The target is an N-acetyltransferase domain-containing protein.

Target sequence: MLHYKKEIPEMTDLLALYSSVGWTNYTNNPTMLEEAVKASLWQLAVYDKEELVAYIRLVGDGHSVIFVQDLLVRPDHQRQGIGKKLLEEALATFPTVYQRLLVTERSEKNLAFYQSLGFVELSEQACTGMIYKN

Starting binder sequence: MSKEELRSALFKLQSKILRRFKDIIDRETIMEVLDIVNEAREAGEAESYEEGIEELEKIFEELEKKLQ

Predicted starting complex, target first:
């Protein structure tokens, strides 16, 4: 039975989850991850018993913009609708925000997933996404 | 065990270590646990998952002694 909680999970739980999906940019910098989750606008965690198995993290002001920064599900819990439910809860929490944005790895699967939830590519909105190259 | 079952067992063991010993585990050991799992996941083979589990089991036993 899955338990959905609006909380910042313990850092050791977050590190295990981020590690399970291979997000080593975060797990190599635990202090940065800790500061990032503390600074986030809204989050929702999913536990299977005591194990953290999924997490969504939003940033933004909650009025003009929200940005889905992280959405991750432990591999053995994927393809069970958990990610969809997390994103639905996020969108339902911020239904009137002017911009509700994300960036995701380009793939047919990712595109279909986010489009099924009402997202469209930025090119359909006469705008372009830009990333600062380091 | 299948490759998928070994992968799941590895992730569960990682989670168990980091949660159960959160009050006594130091940063160096946390990073070691994370590195073991990452190396196993990057190789992505049944053997790599078995090796990762074996390494994590050693860490588990060491931490468990500290709780006594």
């Amino acid at each position: 039975m899955l338990h959905y909680k609006k909380e910042i999970p313990e850092m050791t739980d977050l590190l295990a989850l981020y590690s399970s999906v291979g997000w080593t940019n975060y797990t190599n910098n635990p202090t940065m991850l800790e500061e990032a989750v503390k600074a986030s606008l809204w989050q929702l965690a999913v536990y299977d018993k005591e194990e953290l198995v999924a997490y969504i993290r939003l940033v933004g002001d909650g009025h003009s913009v929200i940005f889905v920064q992280d959405l991750l599900v432990r591999p053995d819990h994927q393809r069970q609708g958990i990610g969809k439910k997390l994103l639905e809860e996020a969108l339902a929490t911020f239904p009137t925000v002017y911009q509700r944005l994300l960036v995701t790895e380009r793939s047919e699967k990712n595109l279909a997933f986010y489009q099924s939830l009402g997202f469209v590519e930025l090119s359909e909105q006469a705008c372009t996404g830009m990333i600062y190259k380091n | 065990m299948s490759k998928e079952e070994l992968r799941s067992a590895l992730f569960k063991l990682q989670s168990k270590i980091l949660r159960r010993f959160k009050d006594i585990i130091d940063r160096e050991t946390i990073m070691e646990v994370l590195d073991i799992v990452n190396e196993a996941r990057e190789a992505g083979e049944a053997e790599s998952y078995e090796e990762g589990i074996e390494e994590l089991e050693k860490i588990f036993e060491e931490l468990e002694k500290k709780l006594q």

All structures and binding effects described here are computed, and only experiments could confirm them.

## Design 1: L34F

L34, on the binder's second helix, rests against target L15. What does phenylalanine do here?

Result: Predicted affinity rises sharply. F34 keeps the contact with target L15 and adds S19 and T27, so the larger ring probably covers this helical surface more fully. Elsewhere, binder R7 and K12 reach target P75 and E51 respectively, and binder R27 hydrogen-bonds to the backbone of target N28. This design becomes the parent sequence.

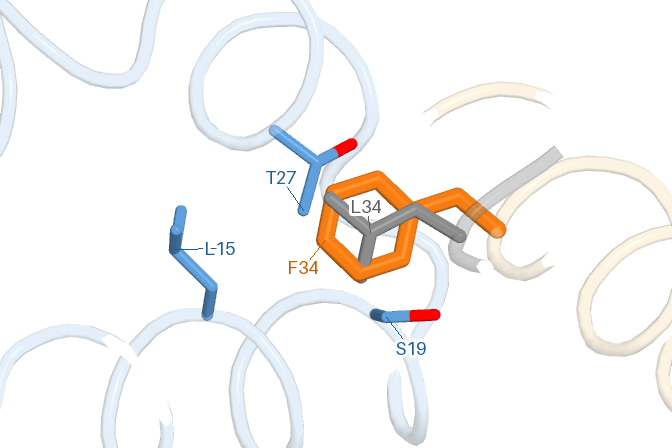
L34F, with the old side chain gray, the new one orange, and target L15, S19 and T27 blue. These views use one predicted model apiece and draw its polar contacts as dashes; some don't hold up in repeat predictions, and the text doesn't count them.

## Design 2: R41H

Binder R41, further along helix 2, lies against target V21 and G22. How does histidine compare?

Result: R41H is predicted to weaken binding greatly, and the binder can no longer be placed reliably. Histidine may lack the reach this site requires. The parent sequence keeps R41.

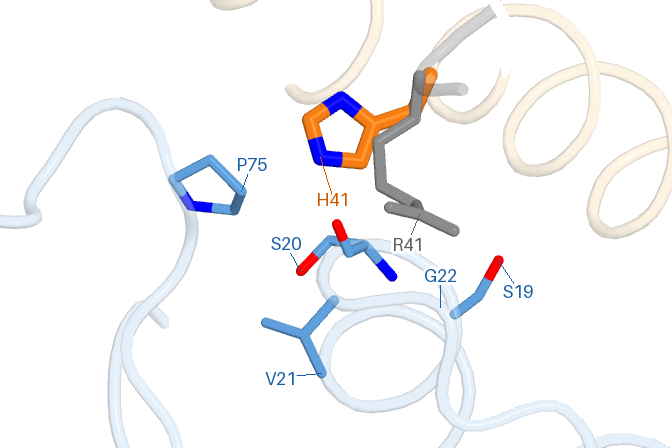
R41H beside target S19, S20, V21, G22 and P75.

## Design 3: L6Y/N38Q

Binder L6, on helix 1, has no lasting target contact, while N38, on helix 2, only grazes target G22 and T24. What follows when both change?

Result: The pair is expected to enhance affinity and joins the parent sequence. Q38 hydrogen-bonds to the backbone and side chain of target S19 and leans on T24. Binder R41 gains hydrogen bonds to the backbone of target S20 and V21, although binder R27 loses touch with target P30. Since Y6 makes no steady contact, glutamine's extra length is the likelier cause, but neither mutation is tested alone.

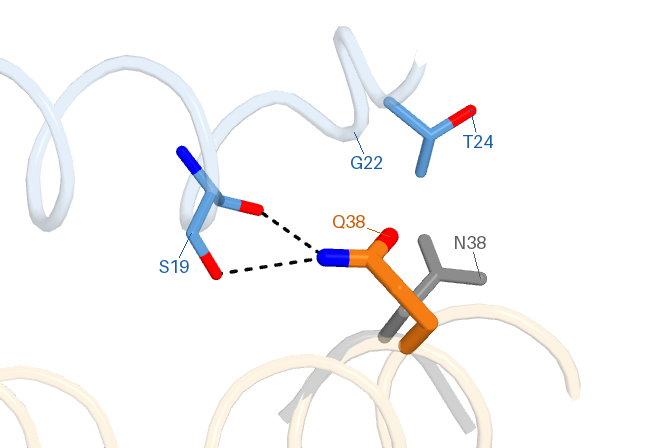
N38Q with target S19, G22 and T24.

## Design 4: Q38S

Binder Q38 now hydrogen-bonds to target S19 and touches T24. What is the effect of serine, another polar residue?

Result: Predicted affinity is lower, so Q38 stays. S38 holds no steady contact, and binder R41 loses its bonds to the backbone of target S20 and V21. Serine seems too short to span the gap, and glutamine may also help position R41.

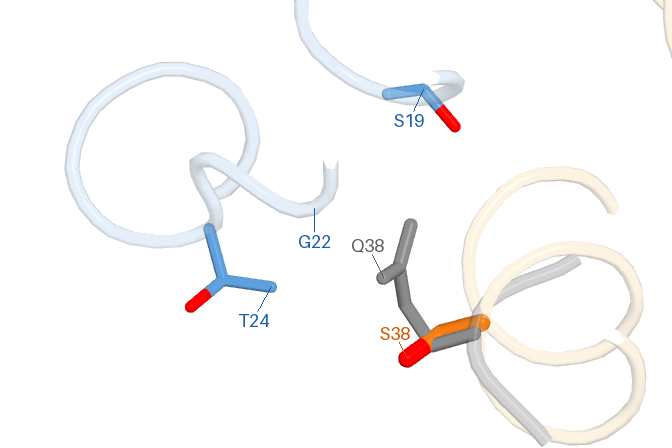
Q38S with target S19, G22 and T24.

## Design 5: F11Y/R41S

Binder F11, on helix 1, sits against target S20, R74 and P75, and binder R41 bonds to the backbone of target S20 and V21. How does this double mutation fare?

Result: It is expected to reduce affinity and is dropped. Y11 keeps the ring's contacts and adds target D76, whereas S41 no longer engages the target. The lost arginine bonds are a plausible cause, though tyrosine's share is unknown.

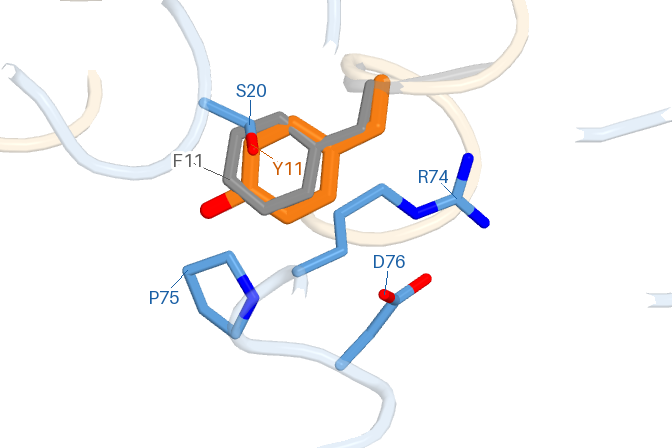
F11Y among target S20, R74, P75 and D76.

## Design 6: L18S

On binder helix 1, L18 nestles against target T12 and A16. What happens with serine in its place?

Result: Predicted affinity falls steeply, with no dependable binding arrangement. A small polar residue probably cannot cover the methyl groups of these target residues as leucine does. L18 is retained.

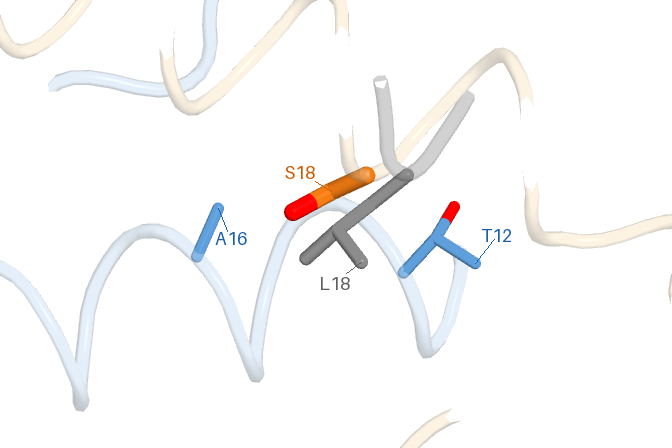
L18S overlaid on the parent's pose, with target T12 and A16.

## Design 7: S15R

Binder S15, on helix 1, just brushes target A16 and R74. What does arginine change?

Result: S15R is predicted to weaken binding severely and is discarded. The model finds no convincing complex. Arginine may be too bulky for this spot, and its positive charge could repel target R74.

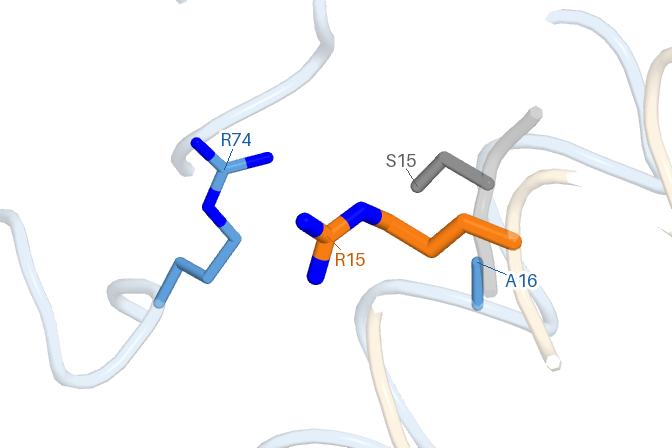
S15R near target A16 and R74.

## Design 8: R7M

Binder R7, on helix 1, touches P75 in a target loop. How does methionine perform here?

Result: Predicted affinity is higher, and R7M enters the parent sequence. M7 touches the same proline, so no new contact explains the gain. A nonpolar chain may suit the proline ring better than a charged one.

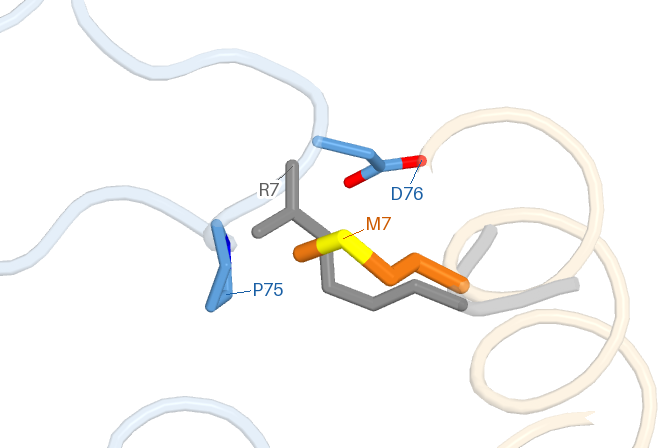
R7M with target P75 and D76.

## Design 9: Q38L

Binder Q38 hydrogen-bonds to target S19 and rests on T24. What comes of leucine, similar in size but nonpolar?

Result: A large fall in predicted affinity follows, and the binder's placement becomes uncertain. Leucine's side chain cannot form hydrogen bonds. Taken with asparagine and serine, this suggests that the position needs both length and a polar tip. Q38 remains.

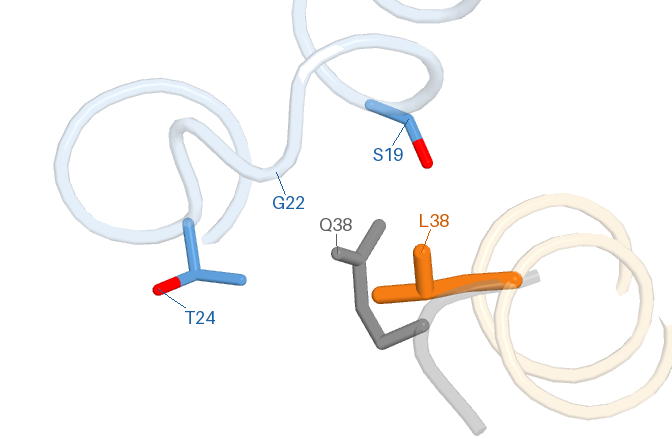
Q38L with target S19, G22 and T24.

## Design 10: K16L

Binder K16 lies on helix 1 without a steady target contact. Does leucine make a difference?

Result: K16L is expected to reduce affinity greatly and is not adopted. No reliable complex emerges, and the contacts do not explain why.

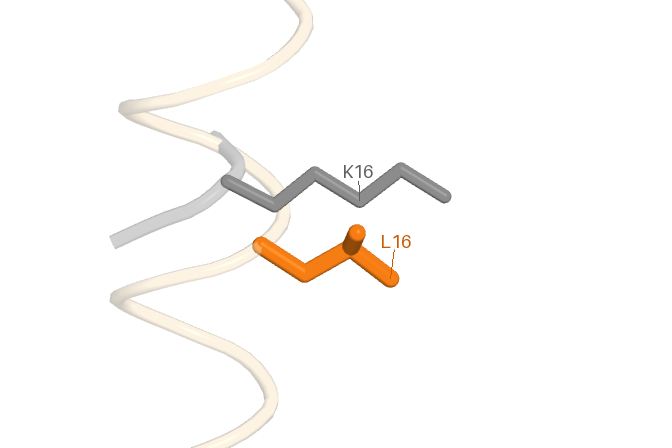
K16L, with no target residue close enough to draw.

## Design 11: K12R/K16L

On binder helix 1, K12 touches target E51, while K16 has no regular partner. What if K12R accompanies K16L?

Result: Predicted affinity is far lower than for the parent sequence, which stands. R12 still meets target E51 and L16 stays unengaged, but binder L18 loses contact with target T12. Given its effect alone, K16L is the likely cause.

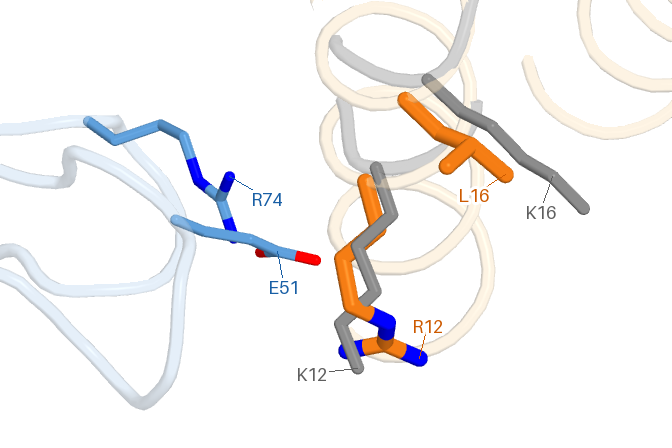
K12R/K16L with target E51 and R74.

## Design 12: L10M/R20K

Neither L10 nor R20, both on binder helix 1, consistently touches the target. What do two conservative mutations do?

Result: Together they are predicted to weaken binding markedly, leaving no trustworthy pose, and neither is kept. The contacts offer no explanation, and either mutation could be responsible.

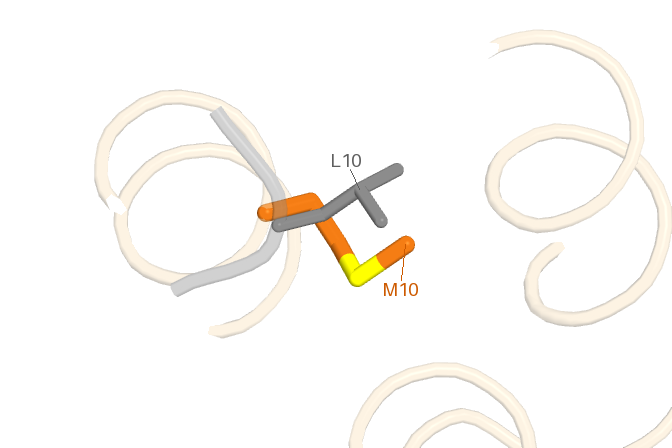
L10M overlaid on the parent's pose, with no target residue near enough to show.

## Design 13: E64A/K66L

Binder E64 and K66 sit on helix 3 and lack steady target contacts. What is the effect of making both nonpolar?

Result: Predicted affinity falls sharply, the bound arrangement is unresolved, and the pair is set aside. An indirect effect on the binder's fold is possible, but the contacts do not show one.

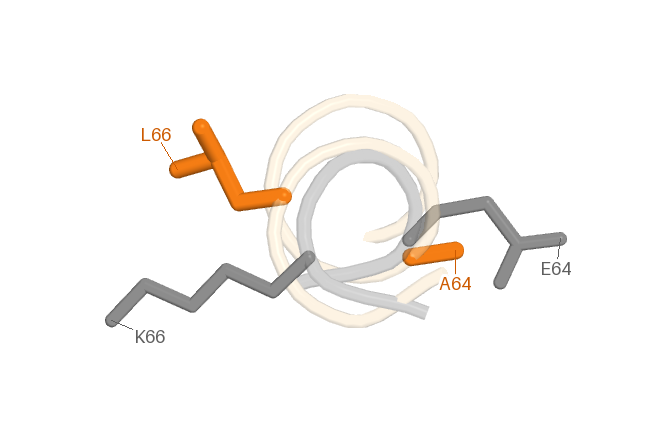
E64A/K66L, with no target residue close enough to draw.

## Design 14: K12R

Binder K12 lies against target E51. What does K12R do by itself?

Result: Predicted affinity is about the same, so K12 stays. R12 adds a salt bridge to target E51 but also approaches the positive target R74, and the two effects may cancel. This outcome supports K16L as the source of the loss in design 11.

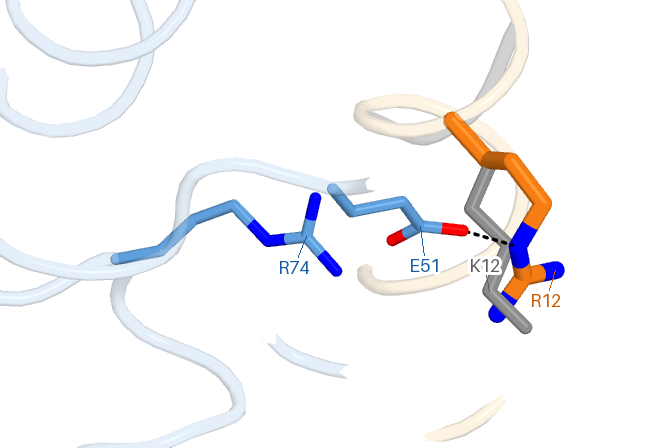
K12R with target E51 and R74.

## Design 15: K12R/E45T

Binder K12 touches target E51, whereas E45, in a binder loop, has no lasting target contact. How does changing both turn out?

Result: There is little change in predicted affinity, and the parent sequence is unaltered. R12 again forms a salt bridge with target E51, and T45 remains unengaged. No close approach to target R74 appears this time, so the bridge itself may simply be worth little.

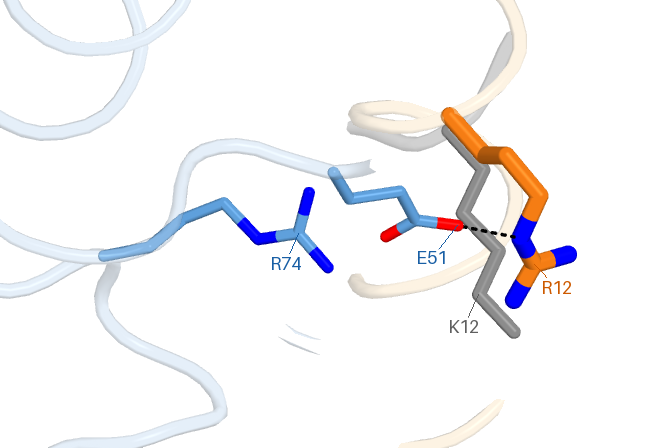
The K12R mutation beside target E51 and R74.

## Design 16: D35K

Binder D35, on helix 2 next to F34, makes no persistent target contact. What does reversing its charge do?

Result: Predicted affinity holds roughly level, and D35 is kept. K35 finds no steady partner either, which probably explains the tolerance.

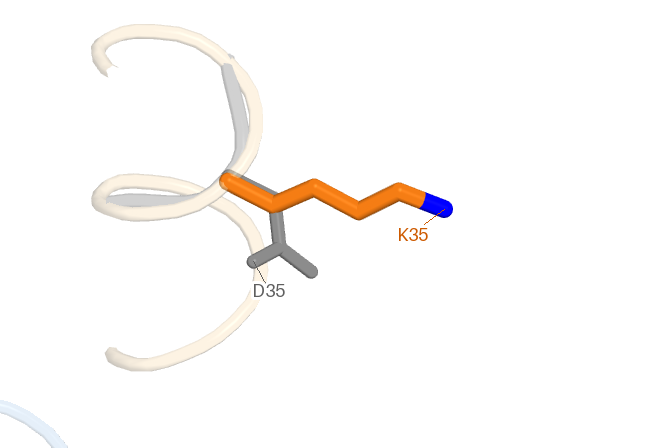
D35K, with no target residue near enough to show.

## Design 17: S8D/L18F

On binder helix 1, S8 hydrogen-bonds to target D76, and L18 covers target T12 and A16. How do aspartate and phenylalanine fare?

Result: This pair is expected to reduce affinity drastically and is rejected. The binder has no well-defined placement. D8 could repel target D76, and F18 could be too large for leucine's space, but their effects cannot be separated.

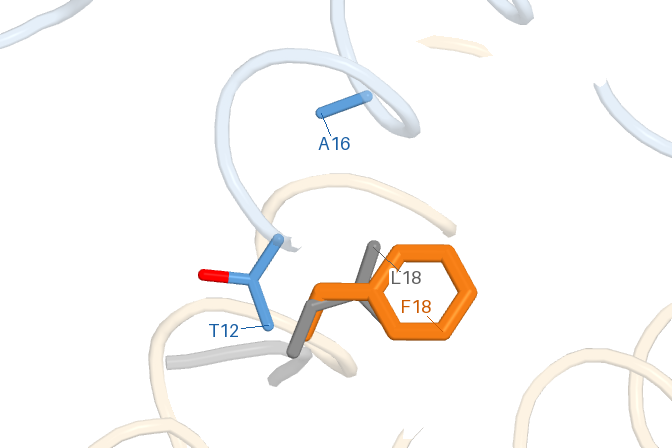
L18F with target T12 and A16.

## Design 18: E55Q

Binder E55, on helix 3, has no consistent contact with the target. What follows from removing its charge?

Result: E55Q leaves predicted affinity essentially unchanged and is not carried forward. Q55 also stays out of contact, so this charge appears unimportant to the interface.

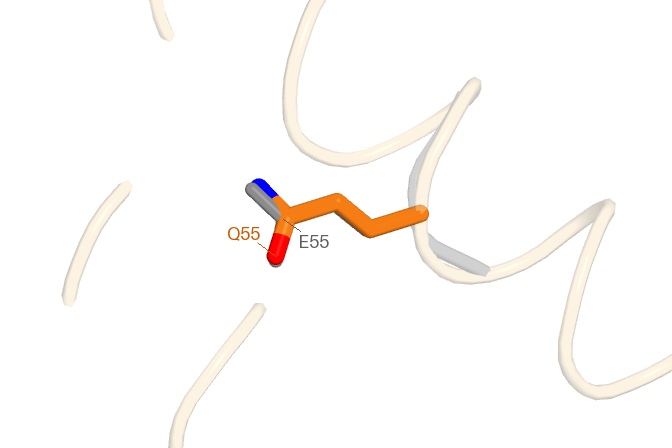
E55Q, with no target residue close enough to draw.

## The final design

The best overall is design 8, which carries L6Y/R7M/L34F/N38Q. Its predicted affinity is far higher than that of the starting binder, and its interface is modelled with confidence.

Final binder sequence: MSKEEYMSALFKLQSKILRRFKDIIDRETIMEVFDIVQEAREAGEAESYEEGIEELEKIFEELEKKLQ

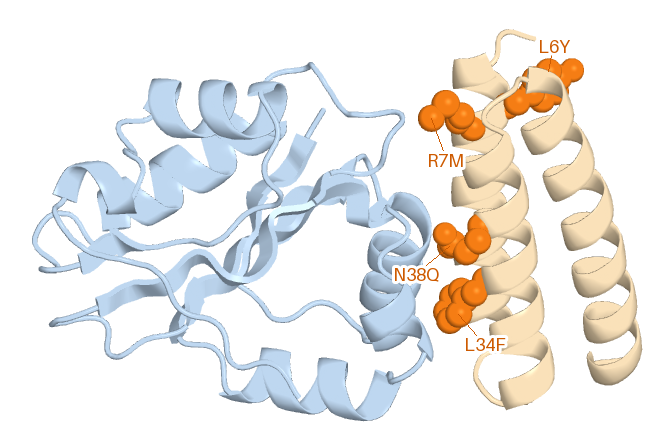
The final complex, with the target pale blue, the binder pale orange, and side chains that differ from the start as orange spheres.

## What this target wants from a binder

On binder helix 2, the predictions favor an aromatic ring at 34, against target L15, S19 and T27. They also favor long hydrogen-bonding side chains: glutamine at 38 for target S19, and arginine at 41 for the backbone of target S20 and V21.

On helix 1, the favored design places nonpolar M7 and F11 against target P75, and L18 against target T12 and A16. Polar contacts accompany them: binder S8 with target D76, binder Q14 with target A16 and S19, and binder R19 with target D13 and E50. None of these three is mutated alone, so their importance is inferred. Lysine and arginine serve about equally at binder position 12, beside target E51.

The predictions argue against shorter side chains at binder positions 38 and 41, leucine at 38, serine at 18 and arginine at 15. An acidic residue facing target D76 is also suspect. Positions without target contacts still call for care: D35K and E55Q are tolerated, but K16L, L10M/R20K and E64A/K66L are each predicted to weaken binding greatly.